Recognition of an EfeO-type cupredoxin-like domain by a minibinder

Carboxylates are costly to take out of water, whereas exposed aromatic rings favor burial. The site on this EfeO-type cupredoxin-like domain-containing protein presented both, side by side on strands and loops, to a 90-residue minibinder. No binder here was made or assayed; all structures and outcomes were computed.

Target sequence: MIKRLLNQCMCFLLLLSFNATSKEYLIVLKDHLFYPSQIIIPVNKKVKLLIENQDSTPEEFDSFDLNREKVLYPNRKSIIYIGPLSKGHYEFFGEFSPNTARGVVIVSDEEGQHADN

Starting binder sequence: SFERRRRFLRRLLRKIERRARLVLPDERERRRWRRLARRRRRELERIEDPEALYRFAREVARELRPAAGPFDSLIRRFERFAADGSISPN

Predicted complex (target, then binder):
Amino acid sequence: MIKRLLNQCMCFLLLLSFNATSKEYLIVLKDHLFYPSQIIIPVNKKVKLLIENQDSTPEEFDSFDLNREKVLYPNRKSIIYIGPLSKGHYEFFGEFSPNTARGVVIVSDEEGQHADN
Amino acid sequence: SFERRRRFLRRLLRKIERRARLVLPDERERRRWRRLARRRRRELERIEDPEALYRFAREVARELRPAAGPFDSLIRRFERFAADGSISPN
């Protein structure tokens, strides 16, 4: 009986761990520029982008490769979930200021690169 | 691929309607551009020929020209697609 209860708790704990937090990445839009303009995220993970538009003008976060579009209202925060994604470079830009408001999401497995020495 | 290019153009057409809603003050003008975007979206879904996608993009760019200013970035994206198939934002 006790061993069965431990196995059930372990499965339940694994489910809770599986539903744990998405890592959050903060991006500021100011003067039609994204800060930071480069974000490195792990492969096969869903992550949250929290984007604060500090400009007084509207903008639209846009990325064809991320398949995401979201209006960034003046002086507001917006949430965009991305992933899970395979390794690669995923460009994004501000649709209203595409020559300046630009960035890239780099999806990489480099965070675990300590195994080989 | 053909479907990736069709999807790109489909997204640009949706942006015409969204952009009009966000930046144009006159409801008559918003309706004009919404109708254009919806008509062209239906036409896009019937295109089967890759060369027809380039012609389609050229035609849409031409139709947007009277509203240069609000639609400048979209016009440039359609024109660049028509020239070399680019789906890059610049």
């Amino acid at each position: 009986m006790i061993k069965r209860l431990l196995n059930q708790c372990m499965c339940f704990l694994l489910l809770l761990s599986f539903n744990a937090t998405s890592k959050e990445y903060l991006i500021v839009l100011k003067d039609h520029l994204f800060y930071p303009s480069q974000i490195i995220i792990p492969v096969n993970k869903k992550v949250k982008l929290l984007i604060e538009n500090q400009d007084s003008t509207p903008e639209e976060f846009d990325s064809f490769d991320l398949n995401r579009e979201k209006v960034l209202y003046p002086n507001r925060k917006s949430i965009i979930y991305i992933g899970p994604l395979s390794k690669g470079h995923y460009e994004f830009f501000g649709e209203f200021s595409p020559n300046t408001a630009r960035g890239v999401v780099i999806v990489s497995d480099e965070e675990g690169q300590h195994a080989d020495n | 691929s053909f479907e990736r290019r069709r999807r790109f153009l489909r997204r640009l057409l949706r942006k015409i309607e969204r952009r009009a809603r966000l930046v144009l003050p006159d409801e008559r003008e918003r309706r004009r551009w919404r109708r254009l975007a919806r008509r062209r979206r239906r036409e896009l879904e019937r295109i089967e020929d890759p060369e027809a996608l380039y012609r389609f993009a050229r035609e849409v760019a031409r139709e947007l020209r009277p509203a240069a200013g609000p639609f400048d970035s979209l016009i440039r994206r359609f024109e660049r697609f028509a020239a070399d198939g680019s789906i890059s934002p610049n």

The binder met the site mainly through its first and fourth helices and its C-terminal loop. Each step made replacements in the template, the best binder up to that point.

The interaction made by the R19T and V23F variant was predicted to gain greatly in strength over the starting design, and the variant became the template. In the binder's first helix, Thr19 gave up the arginine's salt bridge to target Glu95 but stayed against Phe96. Phe23 reached the target's Pro58 and Phe96, where valine had made no lasting contact. Burial of this nonpolar patch plausibly helped, although neither replacement was tried alone.

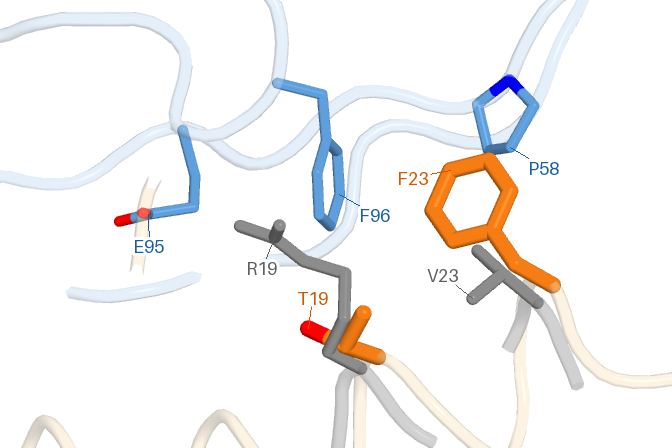
R19T and V23F beside target Pro58, Glu95 and Phe96, with old side chains in gray, new ones in orange and target residues in blue. Dashes in these pictures mark polar contacts in a single prediction; some don't hold up in repeat predictions, and the text doesn't count them.

R11F seemed to diminish predicted affinity and was not kept. From the first helix, Arg11 had formed salt bridges with the target's Asp62 and Glu69 and hydrogen bonds with Asn67 and the backbone of Ser63 and Arg68. Phenylalanine lay against target Asp62, Ser63 and Phe64, but could offer neither charge nor a hydrogen bond donor.

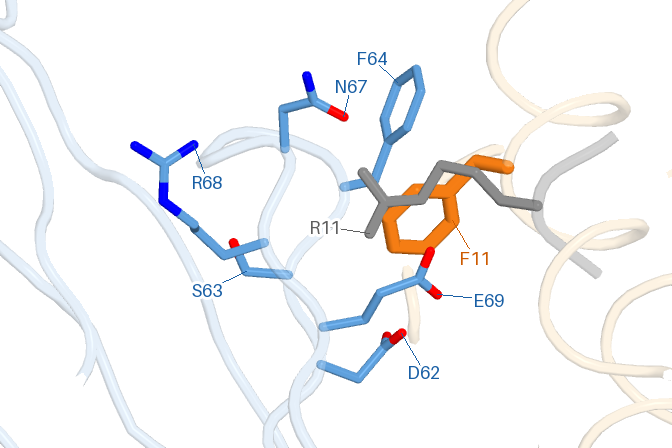
R11F with target Asp62, Ser63, Phe64, Asn67, Arg68 and Glu69.

For R18Q, the computed binding verdict was strongly unfavorable, and the template stood. Arg18, farther along the same helix, had paired with the target's Glu60 and Glu69. Glutamine still touched target Val71 and hydrogen-bonded to Glu60, which suggested that a neutral donor was a poor substitute for positive charge here.

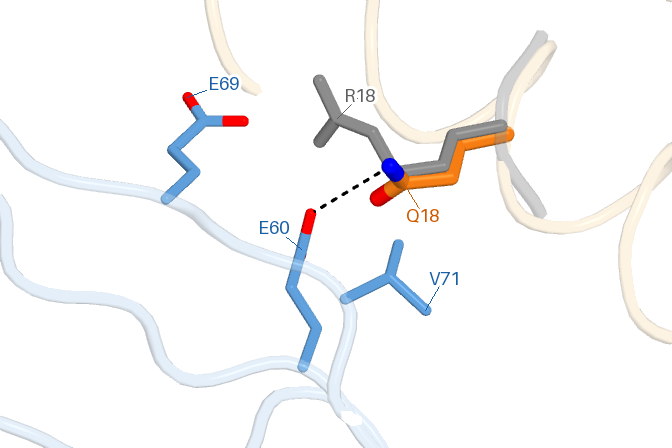
R18Q with target Glu60, Glu69 and Val71.

F23Y with R77E produced much weaker predicted binding, and both were discarded. Phe23 had covered the target's Pro58 and Phe96, while Arg77, in the fourth helix, had bridged target Asp62 and Glu95 and rested on Phe93. The variant could not be placed reliably, so its contacts were unknown. Repulsion between the new glutamate and those acids was a possible cause.

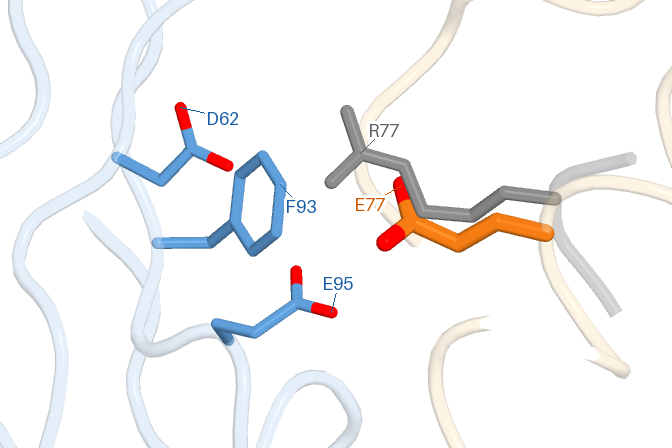
R77E with target Asp62, Phe93 and Glu95.

The modelled interaction of the R77I variant lost much of the template's strength, and it was rejected. Again no dependable binding geometry emerged. Isoleucine could not make the arginine's salt bridges, but it is also branched close to the backbone, and this step could not separate charge from shape.

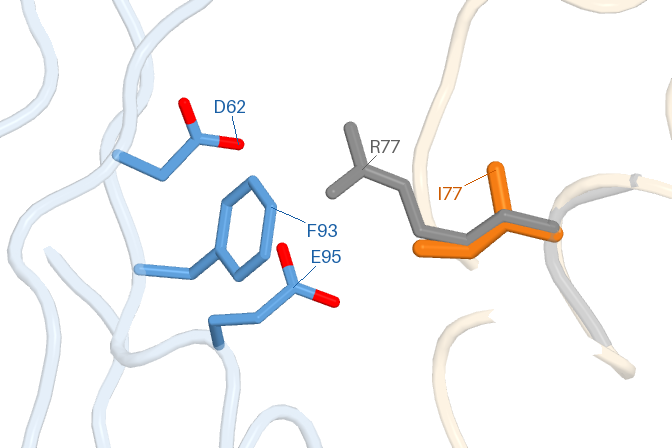
R77I, laid onto the earlier design's pose, with target Asp62, Phe93 and Glu95.

F23Y alone appeared to lower computed affinity, so Phe23 stayed. Tyrosine preserved the packing against the target's Pro58 and Phe96 and added a hydrogen bond to the Pro58 backbone. That bond may not have repaid the cost of removing the hydroxyl from water.

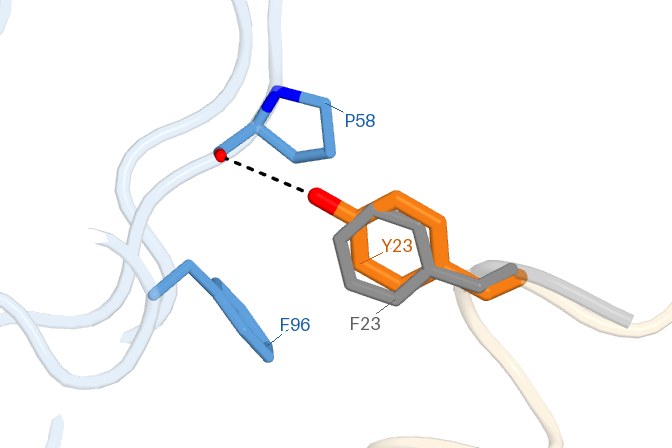
F23Y with target Pro58 and Phe96.

The predicted verdict on S73N was favorable, and it entered the template. In the fourth helix, Ser73 had hydrogen-bonded to both the side chain and backbone of target Glu95. Asparagine did the same and also reached target Pro98, so the gain probably came from extra packing at no cost in polar contacts.

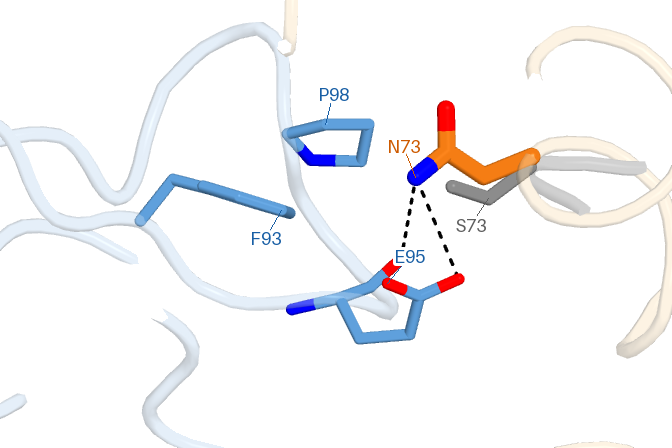
S73N with target Phe93, Glu95 and Pro98.

R11F with P89L gave weaker modelled binding, and neither was retained. In the C-terminal loop, Pro89 had touched target Phe93, and leucine extended that contact to Asp62, Ser63 and Phe64. Phe11, however, again lacked the arginine's polar bonds. The wider packing evidently did not make up the loss, and the effect of P89L by itself remained unknown.

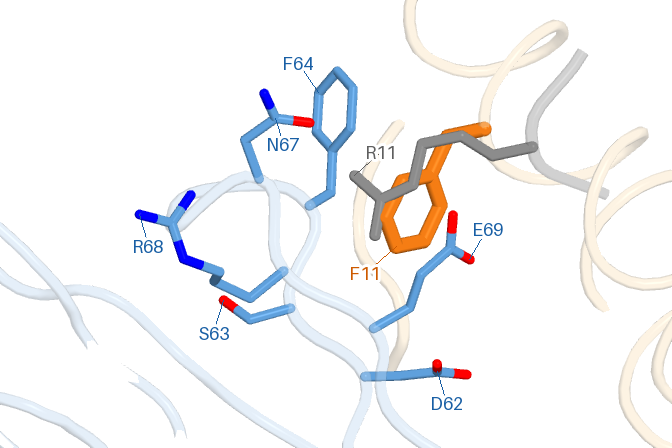
R11F with target Asp62, Ser63, Phe64, Asn67, Arg68 and Glu69.

The P70V variant was predicted to lose strength against the template and was dropped. Pro70, in a binder loop, had only grazed target Phe96, and valine made no persistent contact. So small a change at the interface hardly explained the result; proline may have held the loop in a useful shape.

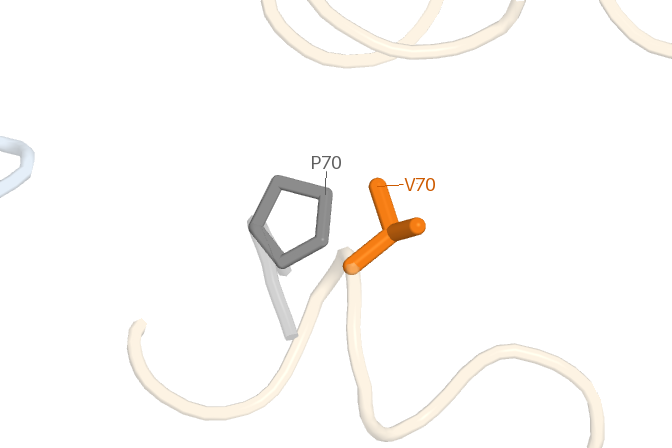
P70V, with no target residue near enough to be drawn.

R7Q seemed to leave predicted affinity about intact, and the template was unchanged. Arg7, early in the first helix, had leaned on target Phe64 without forming a salt bridge. Glutamine lost that contact, which apparently contributed little.

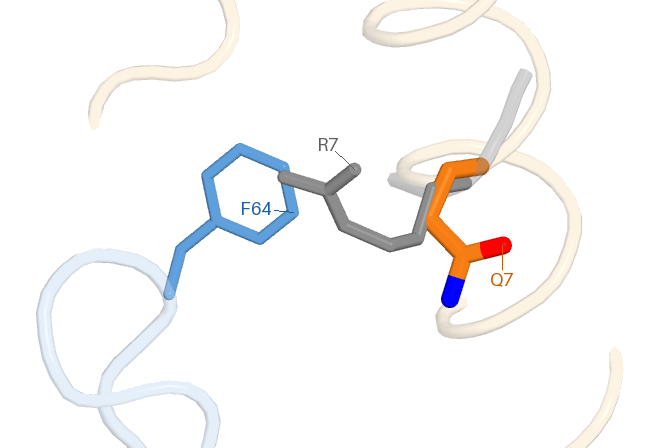
R7Q with target Phe64.

For R11L with R77W, the computed verdict was strongly unfavorable, and the pair was set aside. Leu11 kept only the packing on target Phe64, and Trp77 lay against target Phe64 and Phe93. Both arginines' salt bridges were gone, as was one between binder Arg4 and target Asp65. The loss could not be apportioned between the replacements.

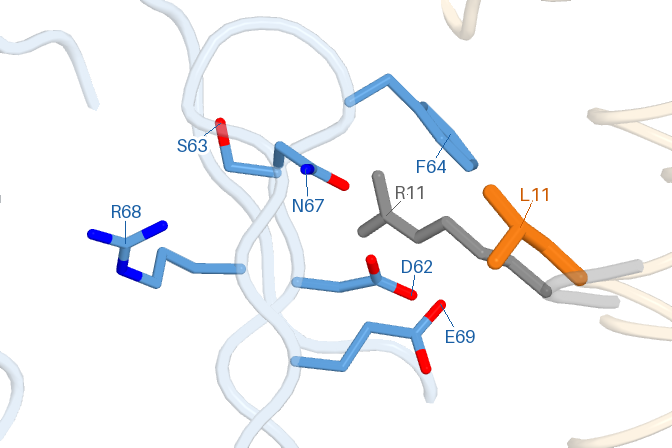
R11L with target Asp62, Ser63, Phe64, Asn67, Arg68 and Glu69.

R4L produced essentially unaltered binding in the prediction and was not adopted. Near the start of the first helix, leucine still touched target Phe64 but lacked the arginine's salt bridge to Asp65. That peripheral ion pair was presumably too exposed to water to be worth much.

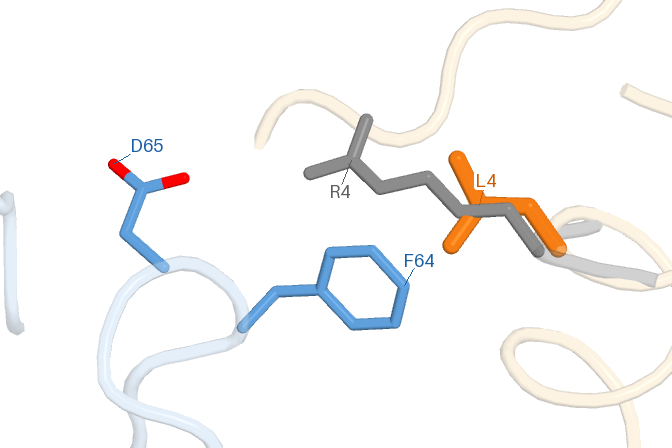
R4L with target Phe64 and Asp65.

The interaction modelled for R11S with R18E fell far below the template's strength, and both were rejected. Ser11 scarcely reached target Glu69, and Glu18 set a negative charge beside the target's Glu60 and Glu69, where arginine had attracted them. A new hydrogen bond from binder Arg21 to target Tyr73 evidently did not offset the lost ion pairs and likely repulsion.

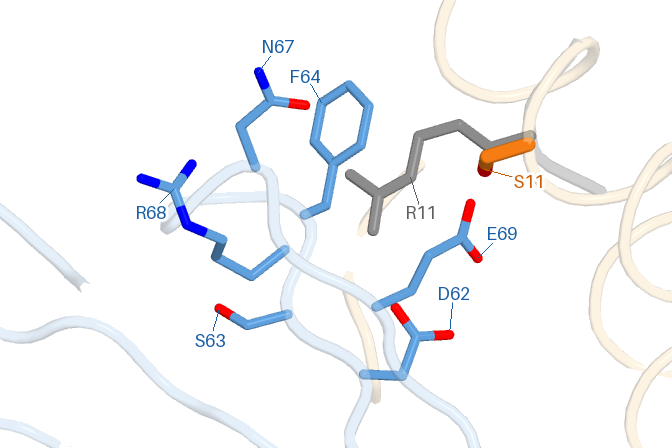
R11S with target Asp62, Ser63, Phe64, Asn67, Arg68 and Glu69.

R77M appeared to enhance predicted affinity and joined the template. Methionine surrendered the salt bridges to the target's Asp62 and Glu95 and the packing on Phe93, and merely brushed Phe64 and Glu95. Meanwhile, binder Asn73 settled against target Glu95, binder Pro89 reached target Phe64, and binder Asn90 hydrogen-bonded to target Glu91, although binder Arg4 and Arg7 lost their contacts. Charge was therefore dispensable at position 77. Perhaps a flexible, unbranched chain let its neighbors seat better than isoleucine or tryptophan could, but methionine's own contacts did not explain the gain.

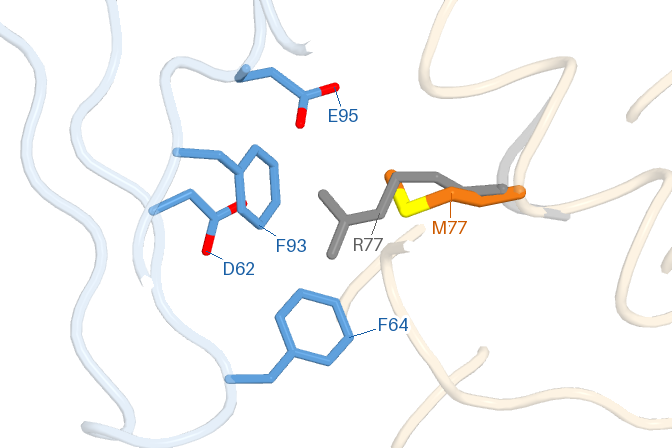
R77M with target Asp62, Phe64, Phe93 and Glu95.

The predicted verdict on R11F with R21D was strongly unfavorable, and the template was retained. Position 21 of the first helix made no steady contact before or after. Phe11 rested on target Ser63 and Phe64 without the arginine's polar bonds, and binder Lys15 lost its salt bridges to target Glu60 and Glu69. Binder Arg14 now paired with target Glu69, apparently an inadequate substitute.

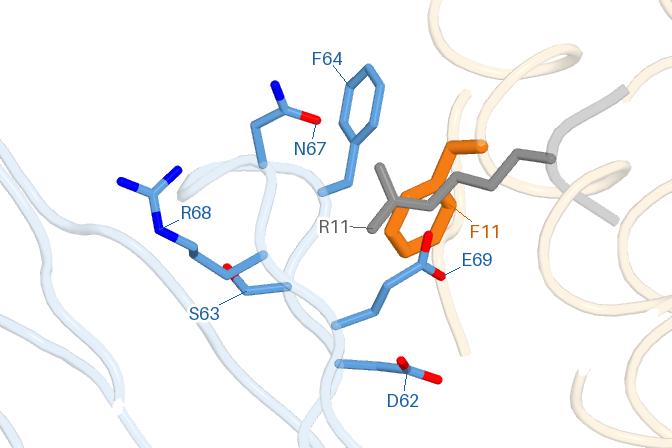
R11F with target Asp62, Ser63, Phe64, Asn67, Arg68 and Glu69.

R11F alone produced much weaker computed binding on this template and was discarded. The ring lay against the target's Asp62, Ser63, Phe64 and Glu69, and binder Lys15 again lost the same salt bridges, so R21D was not needed for that disruption. The penalty exceeded that of the earlier R11F, possibly because Arg77 was no longer there to help neutralize target Asp62.

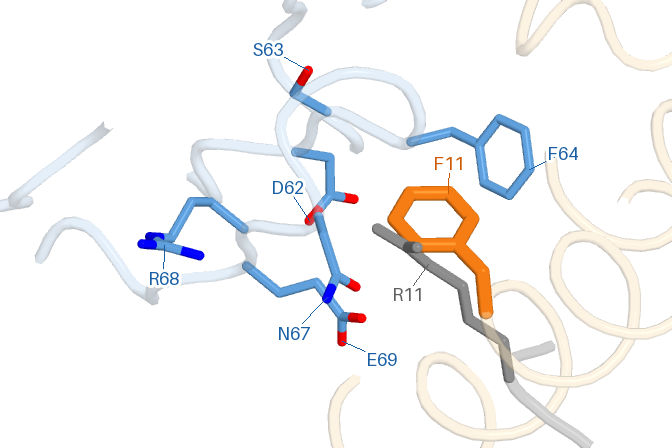
R11F with target Asp62, Ser63, Phe64, Asn67, Arg68 and Glu69.

The N73D variant was predicted to lose a great deal of strength and was not carried forward. Asn73 had hydrogen-bonded to target Glu95 and nestled against Pro98. No trustworthy placement was found for the variant, but aspartate, though nearly identical in shape, lacks the amide donor and would be expected to repel that glutamate.

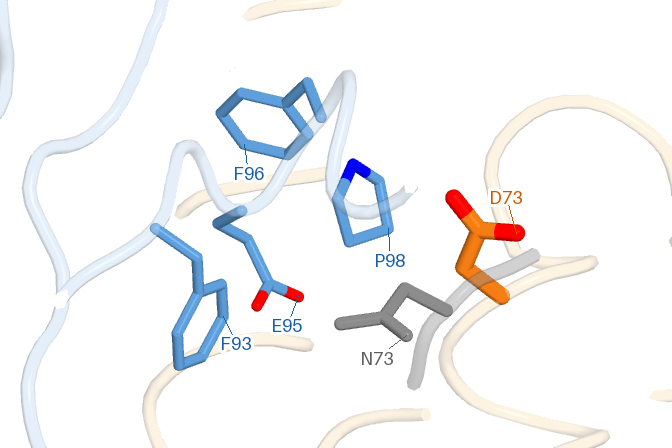
N73D with target Phe93, Glu95, Phe96 and Pro98.

P70V, repeated on the newer template, seemed to diminish predicted affinity sharply and was rejected. As before, only a glancing contact with target Phe96 disappeared, which again pointed to an indirect role for the proline.

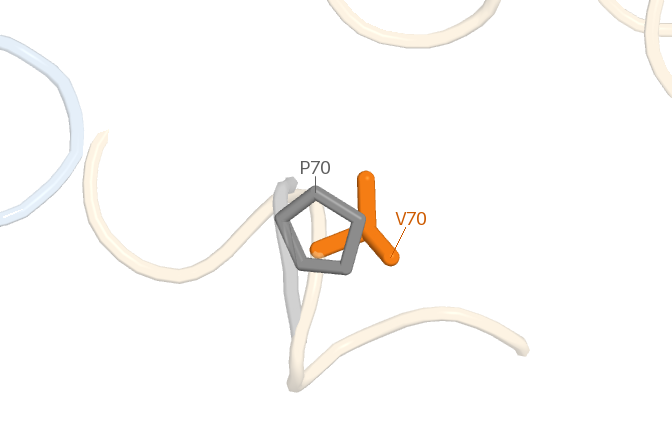
P70V, with no target residue close enough to be shown.

The best design overall carried R19T, V23F, S73N and R77M. It was predicted to bind far better than the starting design, through a confidently modelled interface.

Final binder sequence: SFERRRRFLRRLLRKIERTARLFLPDERERRRWRRLARRRRRELERIEDPEALYRFAREVARELRPAAGPFDNLIRMFERFAADGSISPN

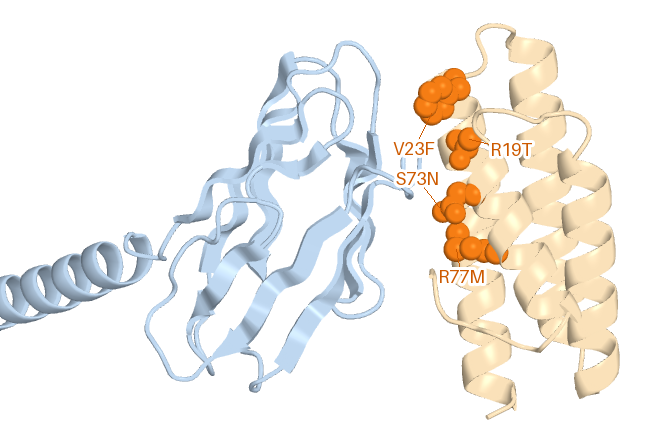
The whole final complex, with the target in pale blue, the binder in pale orange and side chains that differ from the start as orange spheres.

The predictions favored positive charge from the binder's first helix against the target's Glu60, Asp62 and Glu69. Arg11 and Arg18 supplied it, and Lys15, never replaced, lay between them. Nonpolar packing flanked these ion pairs, with binder Phe8 and Pro89 on target Phe64, and binder Thr19, Leu22 and Phe23 on target Phe96. Position 23 preferred phenylalanine to tyrosine, position 73 a neutral amide beside target Glu95 and Pro98, position 77 methionine, and position 70 proline, while positions 4 and 7 tolerated change. The predictions disfavored removing the charge at binder position 11 or 18, placing isoleucine at 77, and turning any carboxylate toward the target's acids.